Side-chain changes in a nanobody designed against ThiS

The target is the bacterial thiamine biosynthesis protein ThiS.

Target sequence: MLNISVNNQEFSVAEDCNLVQLILAAGFADQRIALAVNGEFVPKAQYSTTQLSQRDRVDIVKPIGGG

Starting nanobody, numbered sequentially along the chain: QVQLVESGGGLVQAGGSLRLSCAASGNLDGRFSMGWYRQTPGSQRELVATIGDKQFNDAGNTNYVDSVKGRFTISGDNAKNTVYLQMSSLKPEDTAVYYCNLKEFFPAFGIDITYWGQGTQVTVSS

In silico complex, binder last:
């Protein structure tokens, strides 16, 4: 299990967890988002292939909602 | 998504009682459990008591650390999404910040989410 943060919330995830699953569990399903890992934006095309590491910081924001 | 608000801490004489409350709000889509941890400065958070799943009904799903068995009781109110810690026969060693904890489980994804409250101070004077 990896211990990471998503929007400063503590997550424990399987080592093979991908960002698509993370987005769903974090409650951002069906939403347009921007996502960064350790301060670097991740394009949507890379969500399923991006591997997480221990203590990664994931930030998810809604670029439309904040206006 | 989930916010935890603790209440009920304070100063109490040894041998006294306090009741802590923790209200959970927000979207809970997974299975979850709730509990209480405590922490003194310079130490790791210590488990105090847990109550499992959405069934906040009684002792069937409760666990306690040995040092509080027979003195503390965890319970829940499903209608209010609230968990309580009844603390009796308090000792100076129980002095700590008490944190409400919620663990939300998504087993199909292999993901667990941990939520913490901001903590409430309990001080037991001798």
């Amino acid at each position: 299990m990896l211990n990471i943060s998503v929007n400063n919330q503590e997550f424990s995830v399987a080592e093979d967890c991908n960002l698509v699953q993370l987005i769903l569990a974090a409650g951002f399903a069906d939403q347009r988002i921007a996502l960064a890992v350790n301060g670097e934006f991740v394009p949507k095309a890379q969500y399923s292939t991006t591997q997480l590491s221990q203590r990664d910081r994931v930030d998810i924001v809604k670029p439309i909602g904040g206006g | 998504q989930v916010q935890l608000v603790e209440s009920g801490g304070g100063l109490v004489q040894a041998g006294g009682s306090l009741r802590l409350s923790c209200a959970a709000s927000g979207n809970l889509d997974g299975r979850f459990s709730m509990g209480w941890y405590r922490q003194t400065p310079g130490s790791q958070r210590e488990l105090v008591a847990t109550i499992g799943d959405k069934q906040f009904n009684d002792a069937g799903n409760t666990n306690y650390v040995d040092s509080v068995k027979g003195r503390f009781t965890i319970s829940g109110d499903n209608a209010k999404n609230t968990v309580y810690l009844q603390m009796s026969s308090l000792k100076p060693e129980d002095t700590a910040v008490y944190y409400c904890n919620l663990k939300e489980f998504f087993p199909a994804f292999g993901i667990d989410i941990t939520y913490w409250g901001q903590g409430t101070q309990v001080t037991v004077s001798s």

All structures here are predicted, and every statement of better or worse binding is computed from them rather than measured.

The first design carries I111S in the nanobody's CDR3 and is predicted to bind worse than its parent, the starting sequence. I111 sits among target residues F11, V13, C17, Q21, L22 and A25, a mostly nonpolar group where a strand meets a helix. With serine, the complex cannot be modelled reliably. A small polar side chain probably leaves this hydrophobic site underfilled, and the change is dropped.

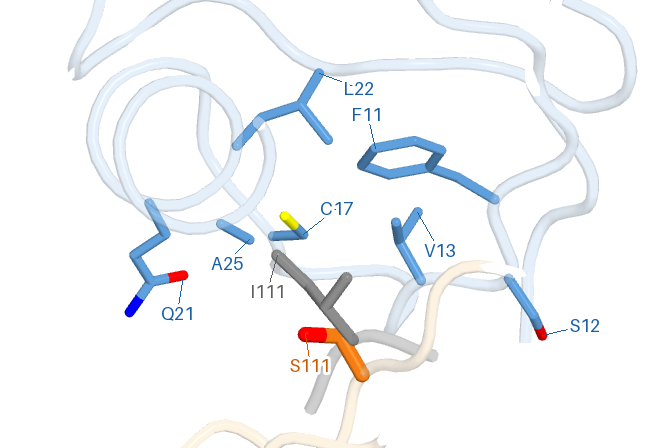
I111S laid onto the parent's pose, with the old side chain in gray, the new one in orange, and target residues including F11, V13 and L22 in blue. Only one of the repeated predictions is pictured each time, with dashes for its possible hydrogen bonds; the description keeps to bonds found in a majority of the models.

T114H, also in CDR3, is predicted to boost binding. The threonine rests against target E10 and forms a backbone-to-backbone hydrogen bond with it, as paired strands do. Histidine keeps both interactions, touches target F11, and adds hydrogen bonds to target S12 and, through backbone, to target Q9. Binder I113 also gains contact with that glutamine. The larger, polar ring appears to reach further along the target strand while preserving the pairing. This design becomes the parent.

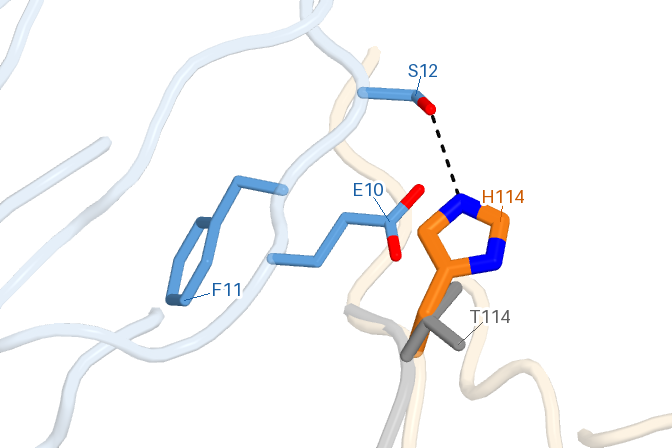
T114H beside target residues E10, F11 and S12.

With I111H, the design is predicted to bind far worse. In the parent, the isoleucine contacts target F11, V13, C17, L22 and A25, whereas the variant has no dependable placement on the target. A flat, polar ring is probably a poor match for this nonpolar site, so I111 stays.

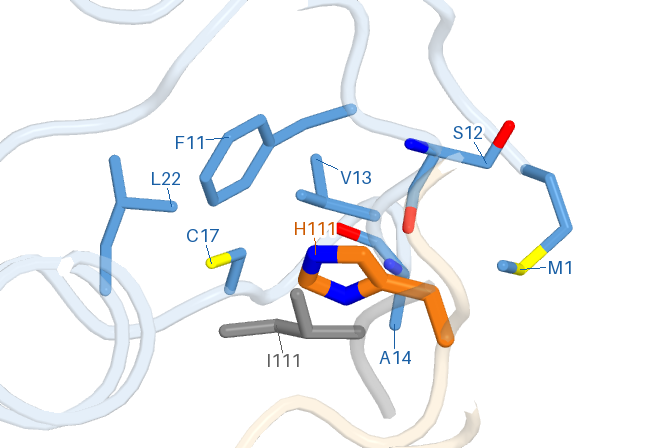
I111H laid onto the parent's pose, near target F11, V13, C17 and L22.

The CDR3 change I113D is predicted to diminish binding sharply. I113 lies against target Q9 and F11, and with aspartate the model settles on no trustworthy arrangement. A short, charged side chain would be expected to cover the aromatic ring of F11 poorly. The parent is kept.

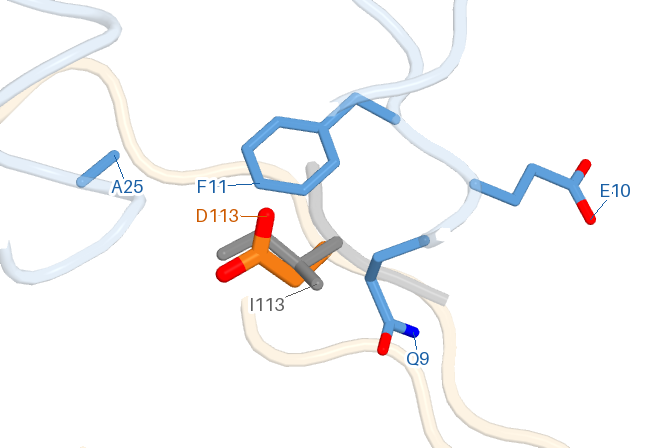
I113D laid onto the parent's pose, with target Q9, E10, F11 and A25.

A108V is predicted to diminish binding and is not retained. Neither alanine nor valine at this CDR3 position touches the target consistently, so the contacts do not explain the result. An effect on the shape of the loop is possible.

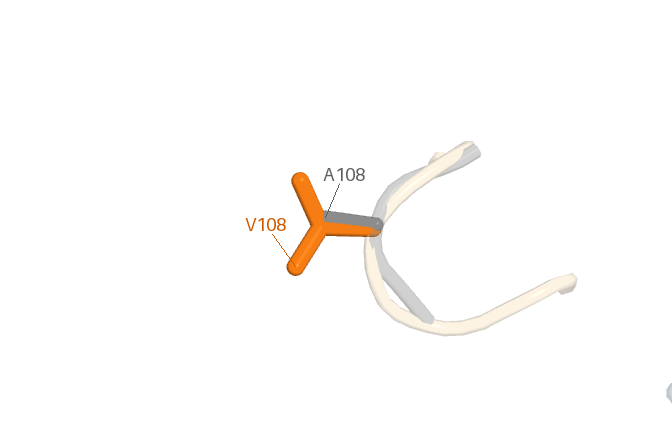
A108V, with no target residue close enough to be drawn.

The design bearing D112F in CDR3 is predicted to bind worse. D112 engages the target through a backbone-to-backbone hydrogen bond with S12. Phenylalanine preserves it and leans on target M1 and S12, while binder H114 also settles against S12. However, the backbone bond between binder G110 and target A14 disappears. The added bulk may disturb the neighboring strand pairing, and the change is discarded.

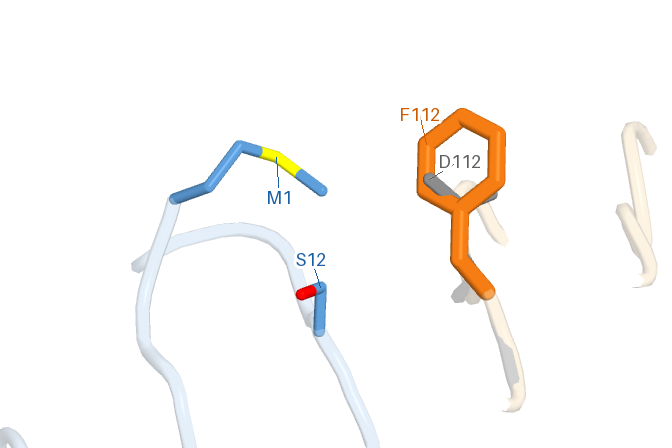
D112F next to target M1 and S12.

For I113L, the design is predicted to bind much worse than the parent, which stands. The isoleucine's contacts with target Q9 and F11 give way to an uncertain binding geometry. Leucine matches isoleucine in size and hydrophobicity but branches one carbon further from the backbone, which suggests that shape matters here too.

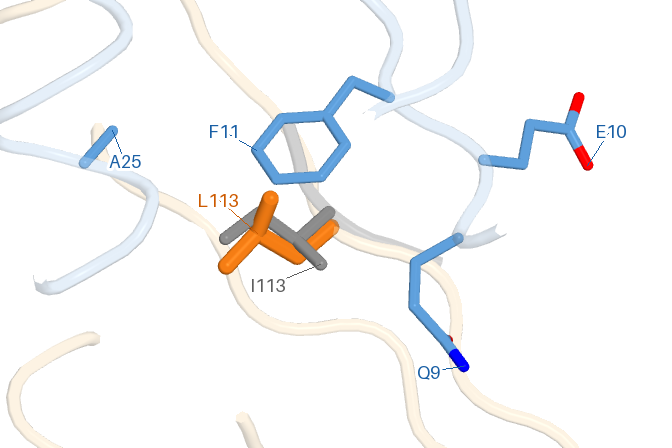
I113L with target Q9, E10, F11 and A25.

I113Q is likewise predicted to diminish binding greatly. No reliable complex emerges to compare with the parent's contacts at target Q9 and F11. Glutamine is flexible and ends in a polar amide, so it probably cannot supply the compact nonpolar surface of isoleucine. I113 is retained.

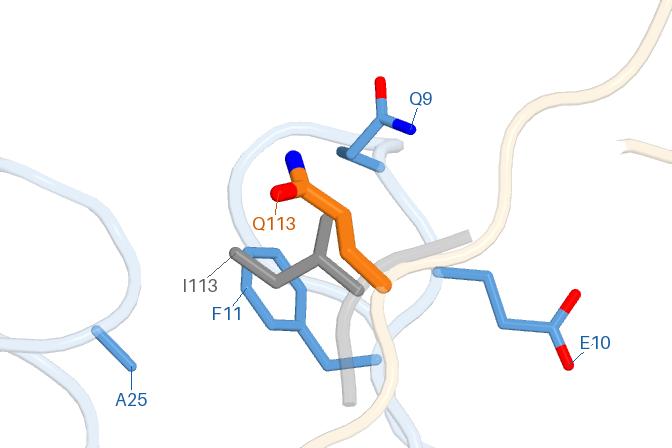
I113Q near target Q9, E10, F11 and A25.

The CDR3 change G110R is predicted to boost binding. Glycine offers only a backbone-to-backbone hydrogen bond with A14, in a loop of the target. Arginine maintains that bond and also lays its side chain against A14. The gain may come from this added contact, or from replacing a very flexible residue. The design, now T114H+G110R, is the new parent.

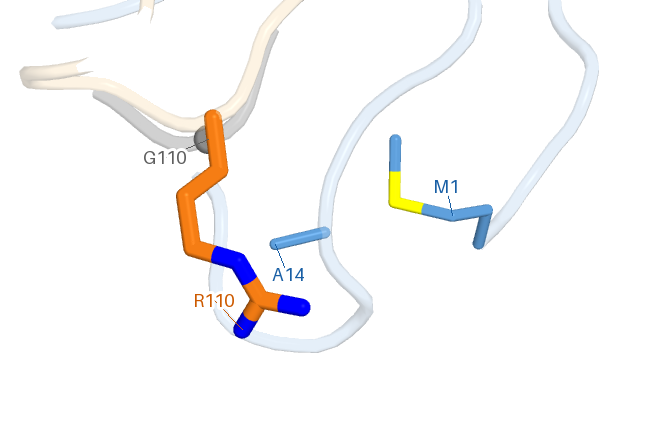
G110R beside target M1 and A14.

Y115S, at the end of CDR3, gives a design predicted to bind far worse. The tyrosine rests against target Q9. Serine forms a hydrogen bond to Q9 instead, and binder H114 loses contact with target F11. A small polar interaction seems unable to replace the broad ring, which may also steady the adjacent residues. The parent is unchanged.

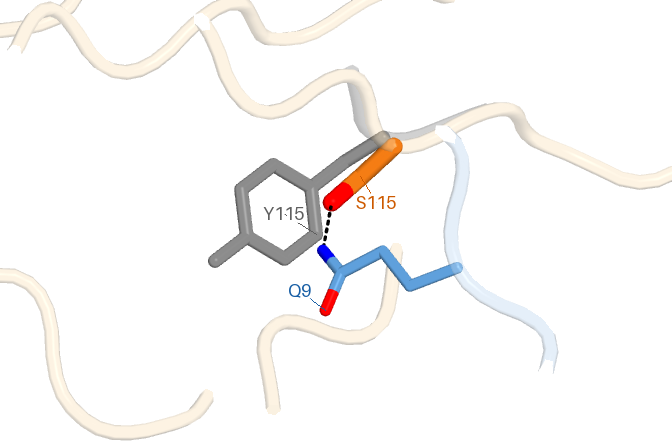
Y115S with target Q9.

A design with F106T in CDR3 is predicted to bind worse and is set aside. F106 lies against A25 on the target helix, which threonine only grazes. Binder F109 picks up contact with A25 but loses target Q21. The backbone bond from binder R110 to target A14 also goes, as does the contact of binder H114 with target F11. These scattered losses suggest that the large ring helps to seat the whole loop.

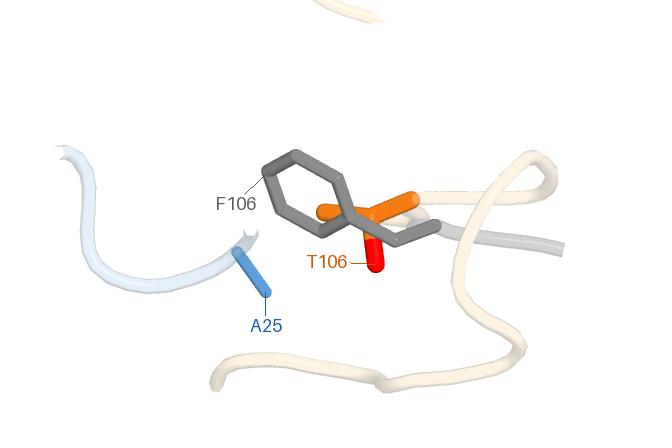
F106T beside target A25.

F109H, another CDR3 change, is predicted to diminish binding. Phenylalanine spans Q21 and L24 on the target helix, whereas histidine keeps only Q21. The more polar ring is probably a poorer partner for the leucine side chain, and F109 remains.

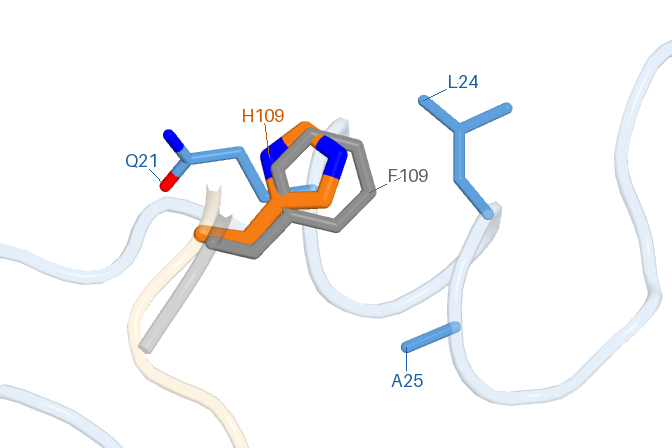
F109H near target Q21, L24 and A25.

The I111L design is predicted to bind much worse. The parent's isoleucine fits among target F11, V13, C17, Q21, L22 and A25, but the leucine variant cannot be placed with confidence. Taken with serine and histidine, this suggests that the site needs isoleucine's particular shape as well as its nonpolar character. The change is rejected.

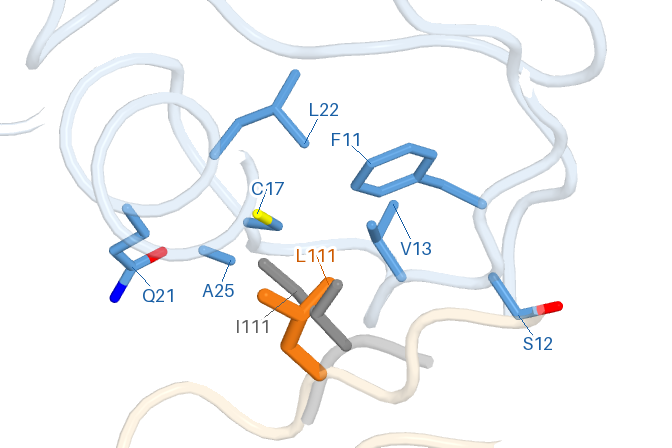
I111L laid onto the parent's pose, among target residues including F11, V13, C17 and L22.

With D112I, the design is predicted to bind better. Both residues make the same backbone-to-backbone hydrogen bond with target S12, so the contacts alone do not account for the gain. Isoleucine branches at the beta carbon and favors extended strands more than aspartate does, so it may stabilize the pairing without the bulk of phenylalanine. T114H+G110R+D112I becomes the parent.

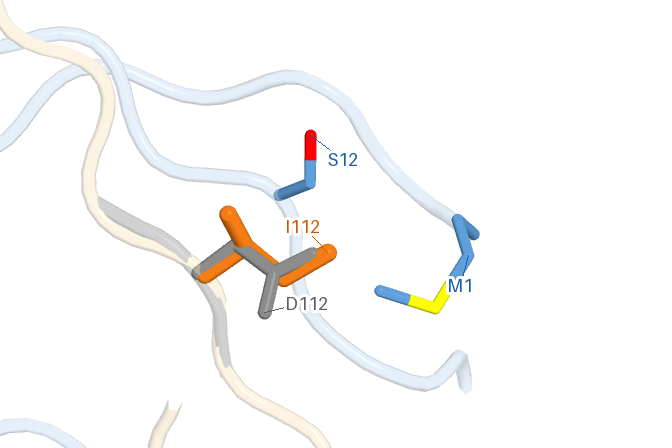
D112I with target M1 and S12.

Changing the same position again, I112L is predicted to diminish binding. Leucine retains the backbone bond to target S12 and adds a close contact with that residue. As with phenylalanine, extra contact brings no predicted benefit, which fits the idea that beta branching matters more here. The parent keeps I112.

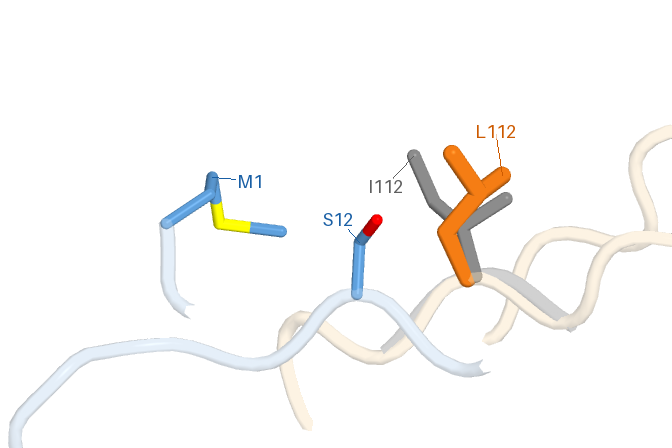
I112L next to target M1 and S12.

I113T is predicted to diminish binding substantially and is not carried forward. Threonine touches target Q9 and F11 just as isoleucine does, so no lost partner explains the result. It shares the beta branch but is smaller and carries a hydroxyl. Together with aspartate, leucine and glutamine, it suggests that this position needs both the shape and the nonpolar bulk of isoleucine.

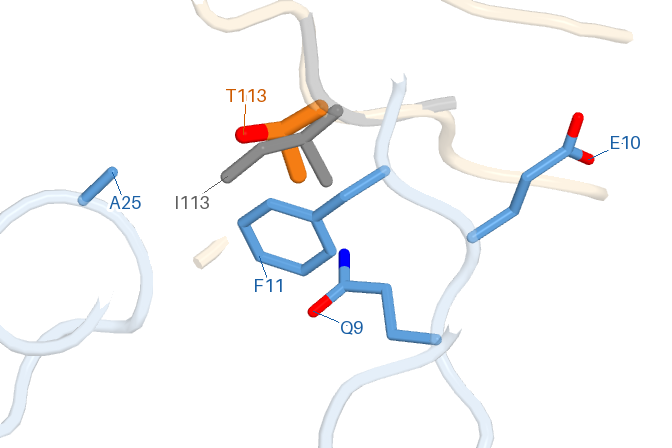
I113T beside target Q9, E10, F11 and A25.

The design with I112P is predicted to bind far worse. I112 pairs with the backbone of target S12, while the proline variant yields no credible bound arrangement. Proline lacks an amide hydrogen and restricts the backbone, and either property could break the strand pairing. The parent is retained.

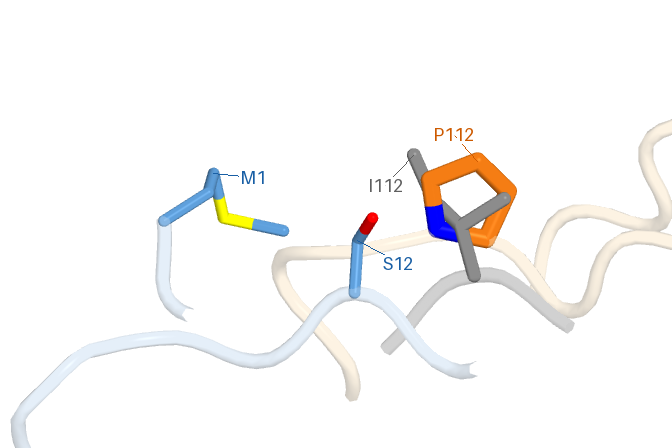
I112P laid onto the parent's pose, near target M1 and S12.

H114S leaves the design predicted to bind worse. Serine keeps the backbone-mediated bonds to target Q9 and E10 and still touches E10, but it loses histidine's contact with target F11 and hydrogen bond to target S12. Threonine also lacked those interactions, which supports the inference that histidine's reach is what helps. H114 stays.

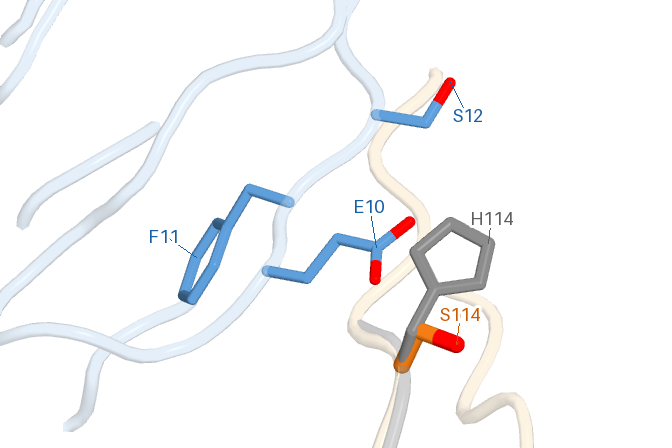
H114S with target E10, F11 and S12.

F109L is predicted to leave binding about the same. Leucine preserves the phenylalanine's contacts with target Q21 and L24 and also reaches target A25. Set beside the histidine result, this suggests that the position needs a sizeable nonpolar side chain, though not necessarily an aromatic one. With no clear gain, the parent keeps F109.

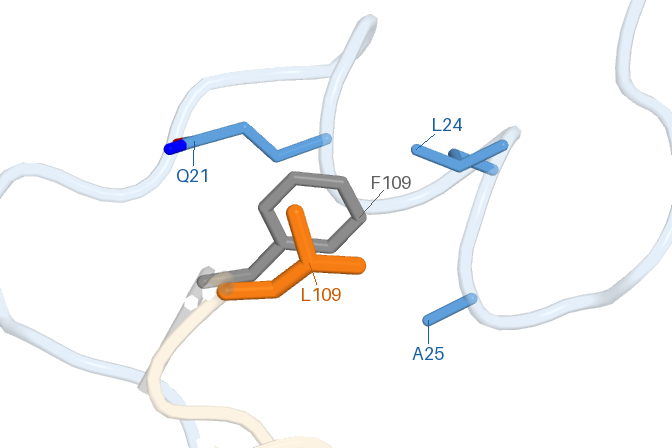
F109L near target Q21, L24 and A25.

The best design overall is G110R+D112I+T114H, which is predicted to bind far better than the starting nanobody, although its modelled interface is only moderately confident. In this model, binder R110 also forms a salt bridge with target D16, and framework residue W116 keeps its original hydrogen bond to target E10.

Final sequence: QVQLVESGGGLVQAGGSLRLSCAASGNLDGRFSMGWYRQTPGSQRELVATIGDKQFNDAGNTNYVDSVKGRFTISGDNAKNTVYLQMSSLKPEDTAVYYCNLKEFFPAFRIIIHYWGQGTQVTVSS

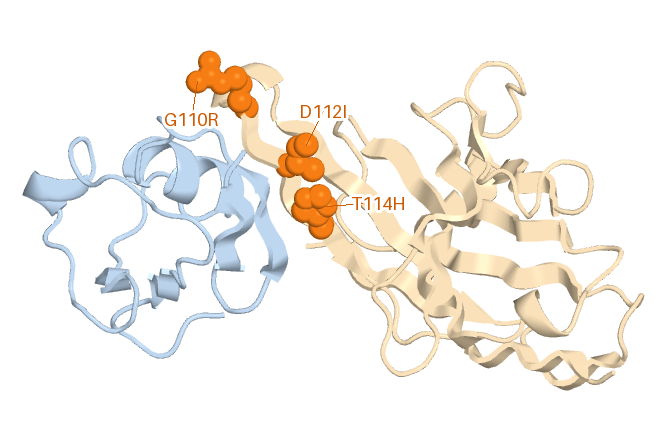
The whole final complex, with the target in pale blue, the binder in pale orange, and the side chains that differ from the start as orange spheres.

Against ThiS, the predictions favor a CDR3 that runs alongside the target strand, with binder positions 110, 112 and 114 pairing through their backbones with target A14, S12 and E10. Those positions do best with arginine, beta-branched isoleucine and histidine, respectively. Between them, the predictions favor isoleucine at 111, in the nonpolar site around target F11, V13 and L22, and at 113, against target Q9 and F11. They also favor large side chains on the flanks: phenylalanine at 106 and phenylalanine or leucine at 109 against the target helix, and tyrosine at 115 against target Q9. They disfavor polar residues or even leucine at 111 and 113, proline, phenylalanine or leucine at 112, small polar residues at 106, 114 and 115, histidine at 109, and valine at 108.